# Fitting a minibinder to a Naegleria protein

The binder covers a mostly helical surface on a carboxymuconolactone decarboxylase-like domain-containing protein from Naegleria, where hydrophobic side chains lie among charged ones. It is a 66-residue minibinder that meets this surface with helices 2 and 3. All structures and binding effects here are computed estimates, untested by experiment.

Target: MPVSQDLEEKVKSMFGFVPNSLAEMCKDPFTIQVYLQGINLKKEHATLTFIQRHIVEYITSSLNGDEYCIQMHAKFLKTKAGFTVDELNEMKYGGLPSATSHPDVIPIIKLVRTVINKKGKLTNEDILQFENMKITRDQMYEVITSIHLKSIQNYVNNLSNPLLDERFADNSSQIQTQSSSSQQRK

Starting binder: NELEEKMKKALEKAKNSKDKFEIWDIAMDVGEDLFYGGKKAGYTSDEIQKMFSAFIKVIDKILEKQ

The two are predicted to dock like this:
């Protein structure tokens, strides 16, 4: 009980508030502490660019069907990295963005999908293809780790159905969801 | 130092805003820049945390005045 109050204070110190998804995680000290420690270690050791890291998490969340994180990462990619709604929808449904401003996300999208689909059982040919696209072995492990760290949040969200925080909402977003298919009426 | 200048400009922009959604977006941008770029700018994890906490305290005060 005192531990859960400390854990929400830790979340606020890292994120500026307690997102509804992470408030739910704080109900289990093991889950939230693993997640937050993983986030801190990722920040210390990451070699992917900040856009590539958000792409890993957006593609992972799309494949896991977590609408909370899909909308959260879509807002960042749109507002900070300039991805269009059409590109975000393409990526959500298994396509590729044109990515003319960020061509280095294309290998990352393909890597995330290959890792998840094959459960990490990449052939030597797969590995060579990604190496030829300038993805190092260390970055492949970084992607694997990021997929599974994000998946903790995705699965907890799918179980608990947290409401999207008002500050993550994007009133101009057209990202199609199962629960918000009305995005298409515009 | 580039990061510190970005934070100062972000704070000035937030002070001049009457839109809570804009202020929240500013705060989110600063958080992303600090936590993913702060090490490259030469700050320790503890320094990054203190910088963000101080920034958020000011943001919260601005939001309370709205």
């Amino acid at each position: 009980m005192p531990v859960s109050q400390d854990l929400e204070e830790k979340v606020k110190s890292m994120f500026g508030f307690v997102p509804n998804s992470l408030a739910e995680m704080c109900k289990d000290p093991f889950t939230i502490q693993v997640y937050l420690q993983g986030i801190n270690l990722k920040k210390e050791h990451a070699t992917l660019t900040f856009i590539q890291r958000h792409i890993v998490e957006y593609i992972t969340s799309s494949l896991n069907g977590d609408e909370y994180c899909i909308q959260m990462h879509a807002k960042f990619l749109k507002t900070k990295a300039g991805f269009t709604v059409d590109e975000l929808n393409e990526m959500k449904y298994g396509g590729l963005p044109s990515a003319t401003s960020h061509p280095d996300v294309i290998p990352i999208i393909k890597l995330v999908r290959t890792v998840i689909n094959k459960k990490g059982k990449l052939t030597n040919e797969d590995i060579l293809q990604f190496e030829n696209m300038k993805i190092t072995r260390d970055q492949m492990y970084e992607v694997i780790t990021s997929i599974h760290l994000k998946s903790i949040q995705n699965y907890v969200n799918n179980l608990s159905n947290p409401l999207l925080d008002e500050r993550f909402a994007d009133n101009s977003s057209q990202i199609q969801t199962q629960s918000s298919s009305s995005q298409q009426r515009k | 130092n580039e990061l510190e200048e970005k934070m100062k400009k972000a704070l000035e922009k937030a002070k001049n805003s009457k839109d809570k959604f804009e202020i929240w977006d500013i705060a989110m941008d600063v958080g992303e820049d600090l936590f993913y770029g702060g090490k490259k700018a030469g700050y320790t994890s503890d320094e990054i945390q203190k910088m963000f906490s101080a920034f958020i305290k000011v943001i919260d005060k601005i939001l309370e005045k709205q």

Each candidate mutates the incumbent, the best binder so far, and is compared with it.

## The face of binder helix 2

The first candidate has tyrosine in place of Glu32, serine in place of Tyr36 and leucine in place of Lys39. The originals respectively hydrogen-bond to target His54, rest against target Lys43 and Arg53, and pair with target Glu44. Should the binder carry these mutations, its predicted affinity will fall sharply. No reliable pose emerges, perhaps because two charged partners and a ring vanish together.

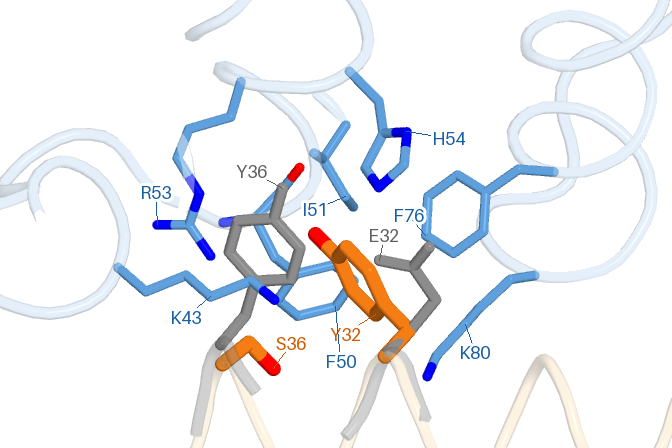
Tyr32 and Ser36 overlaid on the incumbent's pose near target Lys43, Arg53 and His54, with old side chains gray, new ones orange and target residues blue. The close-ups each come from a single predicted structure, whose polar contacts are dashed; the text goes by what most predictions agree on, which may be fewer bonds.

Next comes tyrosine in place of Trp24, which lies against target Glu166 and Arg167. The modeled interaction loses much of the incumbent's strength, and its geometry becomes uncertain. Tyrosine's single ring probably covers these long side chains less well.

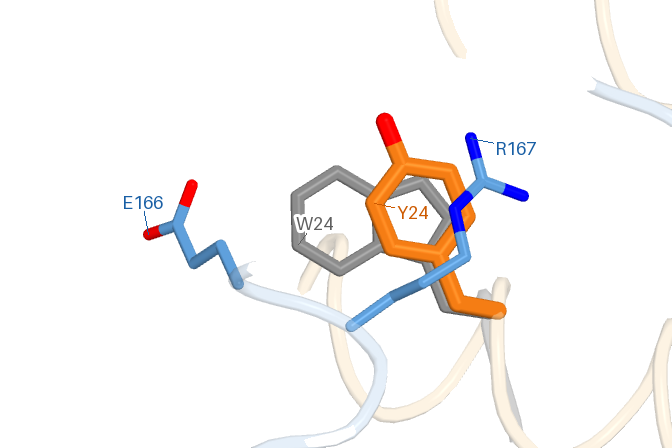
Tyr24 overlaid on the incumbent's pose beside target Glu166 and Arg167.

## Around the target's Met14

Phe35 touches target Met14 and Lys43, Phe52 covers target Met14, Phe15 and Gly16, and Asp60 pairs with target Lys12. When you put methionine, leucine and tryptophan in their respective places, predicted affinity drops steeply. The binder finds no convincing placement; losing flat rings or the charge pair could be responsible.

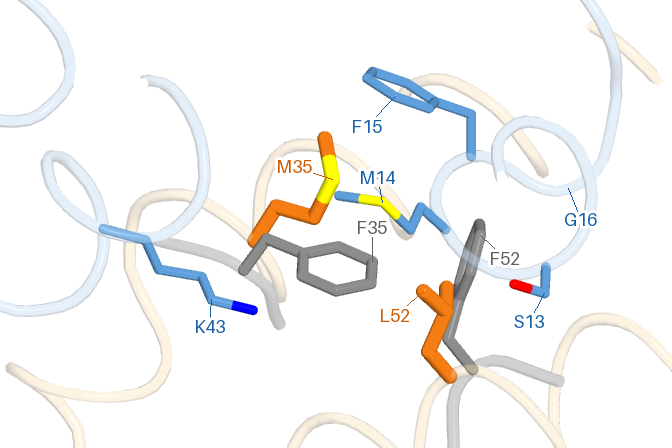
Met35 and Leu52 near target Met14, Phe15, Gly16 and Lys43.

Another candidate has histidine in place of Phe35 and leucine in place of Phe52, both Met14 contacts, plus glutamate in place of Asp29, which grazes target Lys80. With these, computed binding comes out far weaker than the incumbent's. The pose is unresolved, and reduced hydrophobic cover is a plausible cause.

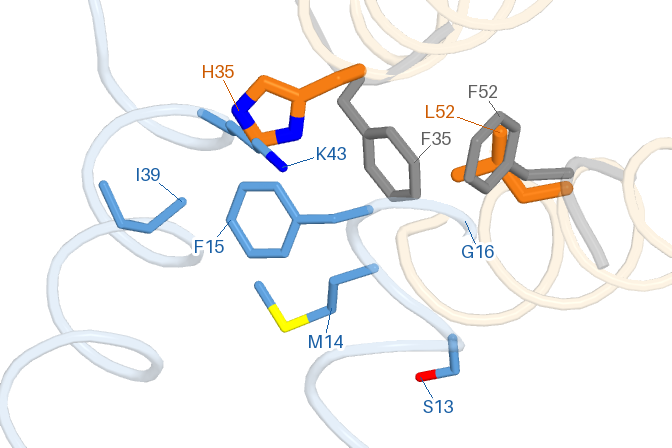
His35 and Leu52 overlaid on the incumbent's pose near target Met14, Phe15 and Lys43.

Gln49 hydrogen-bonds to the backbone of target Ser13, while Ala54 and Lys61 make no lasting contact. Here's what isoleucine, lysine and alanine in their respective places do: they greatly lower predicted affinity. With no dependable pose to inspect, suspicion falls on the lost hydrogen bond.

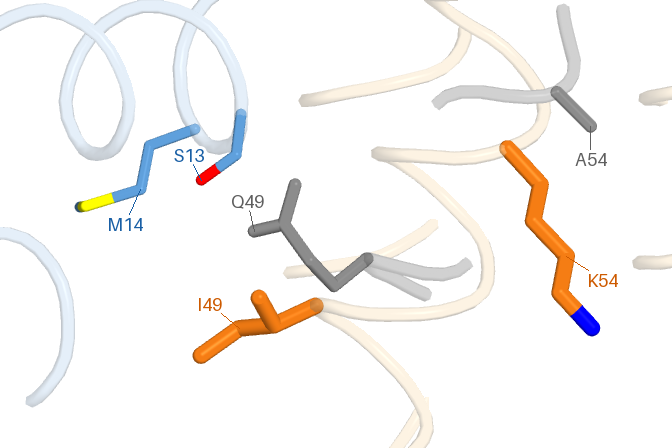
Ile49 and Lys54, with target Ser13 and Met14.

Leucine in place of Gln49 changes that Ser13 contact alone. Should the binder carry it, its expected affinity will plunge. The complex is again poorly defined. Neither leucine nor isoleucine has a side chain that can hydrogen-bond, which suggests this position needs polarity.

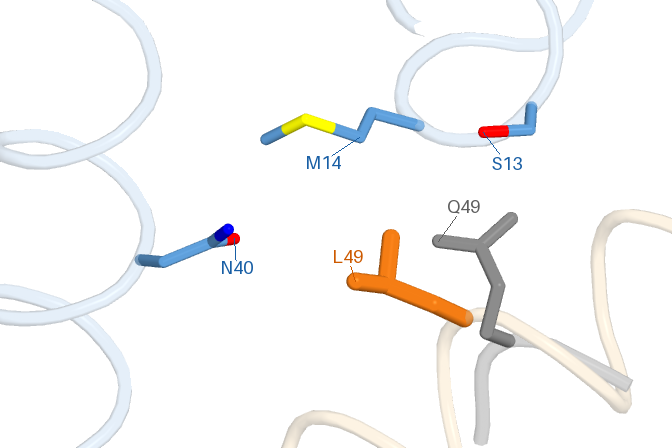
Leu49 near target Ser13, Met14 and Asn40.

## The binder's N terminus and contact helices

Now consider aspartate in place of Asn1, a loop residue with no steady target contact. The predicted interaction gains strength, and this candidate becomes the incumbent. Asp1 also stays clear of the target. Elsewhere, binder Asp25 trades target Lys75 for Lys80, binder Glu32 forms a salt bridge with target Arg53, and binder Tyr36 reaches target Ala46. The contacts do not explain how so remote a mutation helps.

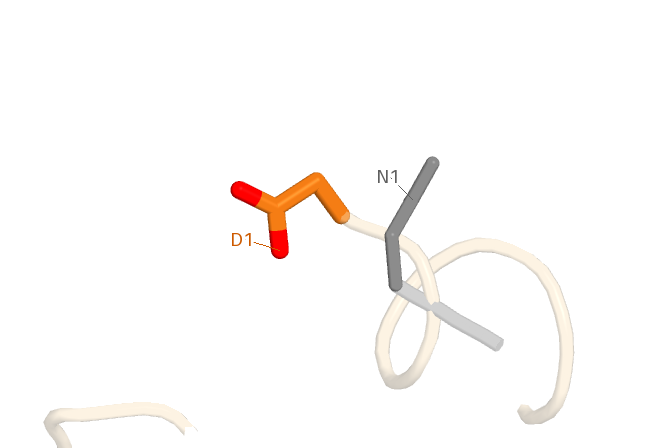
Asp1, with no target residue close enough to draw.

With Asp1 carried forward, the next candidate has tyrosine in place of Phe35, leucine in place of Lys39 and leucine in place of Phe52. These positions meet target Met14 and Lys43, Glu44, and Phe15 and Gly16, respectively. When you make all three mutations, modeled affinity falls a long way. No clear pose results, possibly because packing around Met14 is disturbed.

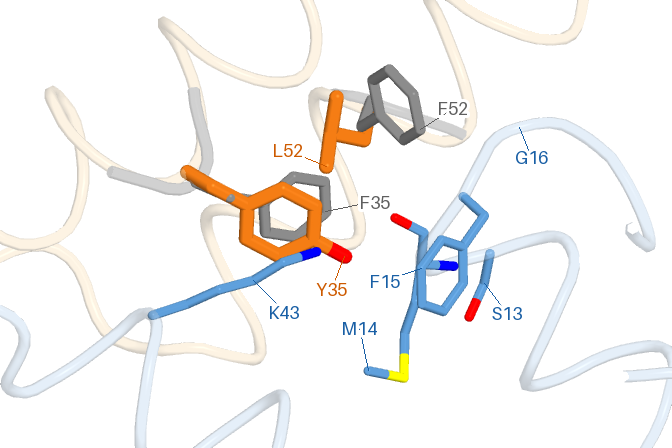
Tyr35 and Leu52 overlaid on the incumbent's pose near target Met14, Phe15 and Gly16.

Lys20 pairs with target Glu166, Met28 leans on target Phe76, and Glu32 contacts target Phe50 and Arg53. With histidine in place of Lys20 and phenylalanine in place of the other two, predicted binding comes out much weaker. The arrangement is uncertain, but the added rings presumably cannot repay the lost salt bridges.

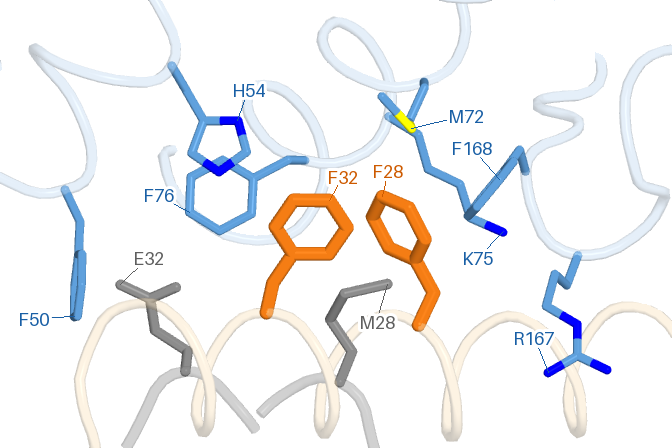
Phe28 and Phe32 near target Phe50, His54 and Phe76.

Phe21 rests on target Glu166, Ser45 lacks a stable contact, and Ile56 touches target Gly16. Here's what valine, glycine and leucine in their respective places do: they cut computed affinity heavily. The binder's position is left in doubt. Valine and glycine both favor helices poorly, which may contribute.

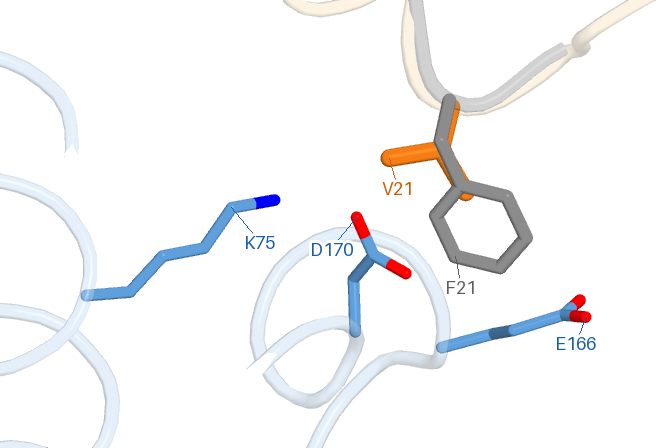
Val21 overlaid on the incumbent's pose near target Lys75, Glu166 and Asp170.

## Opposite the target's Phe76

The next mutation is tyrosine in place of Met28, the neighbor of target Phe76. Should the binder carry this alone, its predicted affinity will fall substantially. No trustworthy pose forms, so the reason is unclear; a rigid ring may fit poorly with the rest of the binder as it stands.

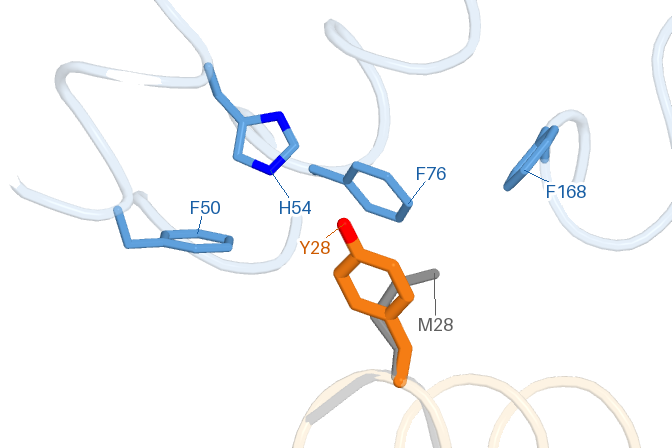
Tyr28 overlaid on the incumbent's pose among target Phe50, His54 and Phe76.

Another candidate combines phenylalanine in place of Trp24, arginine in place of Met28 and methionine in place of Phe52. The originals contact target Glu166 and Arg167, Phe76, and Phe15 and Gly16, respectively. The modeled interaction loses a great deal of strength and has no settled geometry. Shrinking the ring at 24 again may contribute, as may charge beside Phe76.

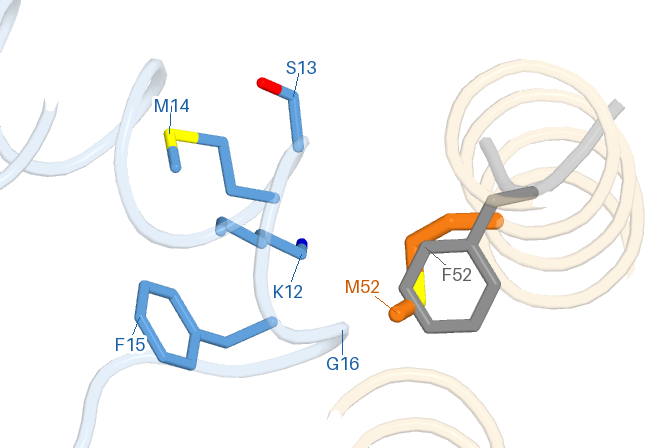
Met52 near target Met14, Phe15 and Gly16.

## The edges of the interface

Tyr36 lies against target Lys43, Ala46 and Arg53, Lys39 pairs with target Glu44, and Phe52 covers target Phe15 and Gly16. When you put serine, glutamate and leucine in their respective places, expected affinity drops sharply. The model cannot place the binder securely. Two rings are gone, and Glu39 might repel target Glu44.

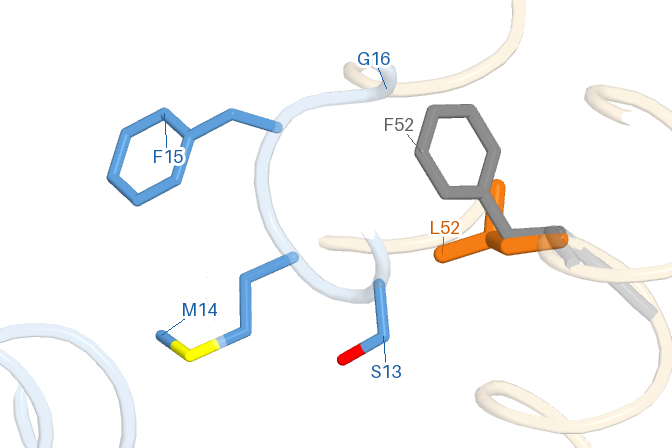
Leu52 overlaid on the incumbent's pose near target Met14, Phe15 and Gly16.

Next are arginine in place of Lys20 and leucine in place of Phe21, both contacts of target Glu166, with leucine in place of Ser53, which brushes target Ser13. With these, predicted binding comes out far below the incumbent's. No firm pose emerges, and the earlier contacts offer no clear explanation.

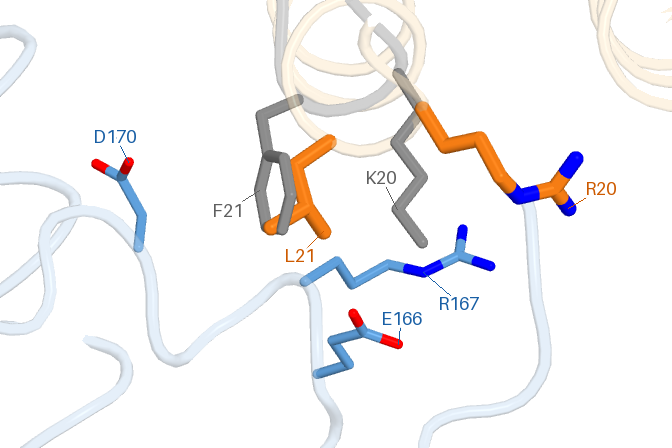
Arg20 and Leu21 near target Glu166, Arg167 and Asp170.

Phe21, Met28 and Lys39 contact target Glu166, Phe76 and Glu44, respectively. Here's what histidine in place of Phe21, tyrosine in place of Met28 and histidine in place of Lys39 do: they greatly raise predicted affinity, giving a new incumbent.

Tyr28 nestles against target Phe50, Phe76 and Lys80 and hydrogen-bonds to target His54, so both its ring and its hydroxyl find partners. His21 only skims Glu166, and His39 touches Glu44 without a salt bridge. Binder Tyr36 gains a hydrogen bond to target Lys42, while binder Gln49 and Phe52 settle against target Met14. Since Tyr28 alone fared badly, the gain belongs to the combination; one or both histidines may let the helix seat differently.

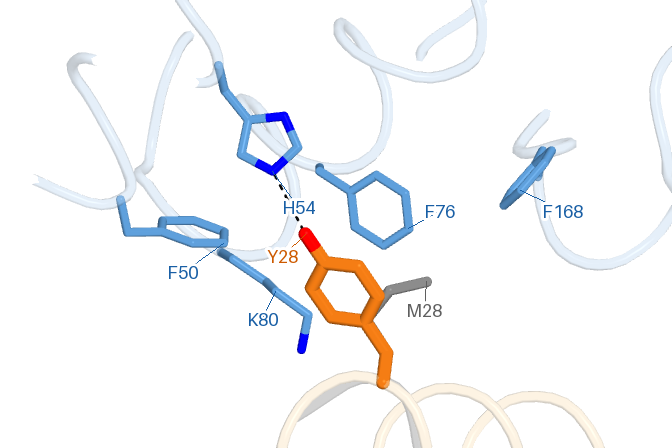
Tyr28 among target Phe50, His54, Phe76 and Lys80.

On this background comes tyrosine in place of His21, a faint Glu166 contact, and tyrosine in place of Trp24, which covers target Glu166 and Arg167. Valine in place of Phe35, the partner of target Met14 and Lys43, joins them. Should the binder carry these, its predicted affinity will fall steeply. The pose becomes unreliable, plausibly because positions 24 and 35 lose packing surface.

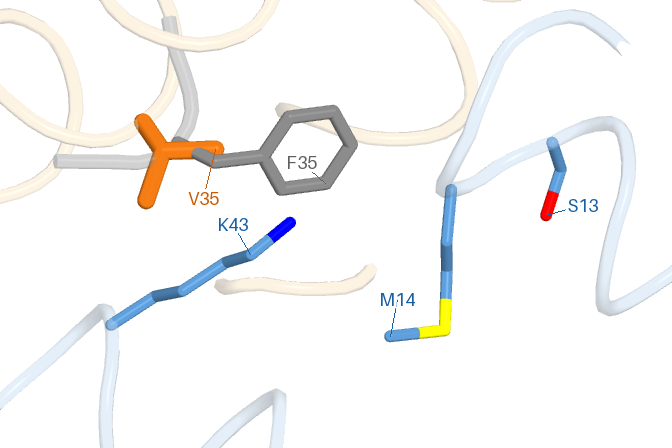
Val35 overlaid on the incumbent's pose near target Ser13, Met14 and Lys43.

## The interface as a whole

The best design carries Asp1, His21, Tyr28 and His39. It is predicted to bind far better than the starting binder, with a confidently modeled interface.

Final binder: DELEEKMKKALEKAKNSKDKHEIWDIAYDVGEDLFYGGHKAGYTSDEIQKMFSAFIKVIDKILEKQ

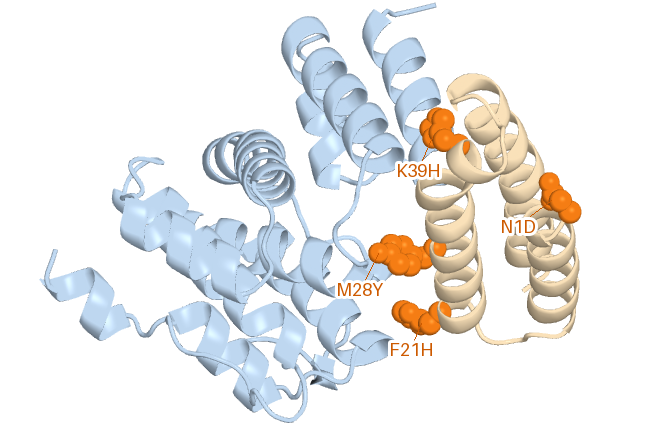
The final complex, with the target pale blue, the binder pale orange and side chains that differ from the start as orange spheres.

The predictions favor aromatic binder side chains across this surface: Trp24 over target Glu166 and Arg167, Phe35 and Phe52 around target Met14, and Tyr36 against target Lys43 and Arg53. They favor Tyr28 beside target Phe50, His54 and Phe76 when accompanied by His21 and His39.

Polar contacts complete the modeled fit. Binder Gln49 hydrogen-bonds to target Lys10 and Ser13, while binder Lys20, Asp29, Glu32 and Asp60 pair with target Glu166, Lys80, Arg53 and Lys12, respectively.

The clearest mutations to avoid are a smaller ring at 24, an aliphatic side chain at 49 and Tyr28 on its own. Keeping Phe35, Tyr36, Phe52 and the salt bridges also looks prudent, though those positions were only ever changed alongside others.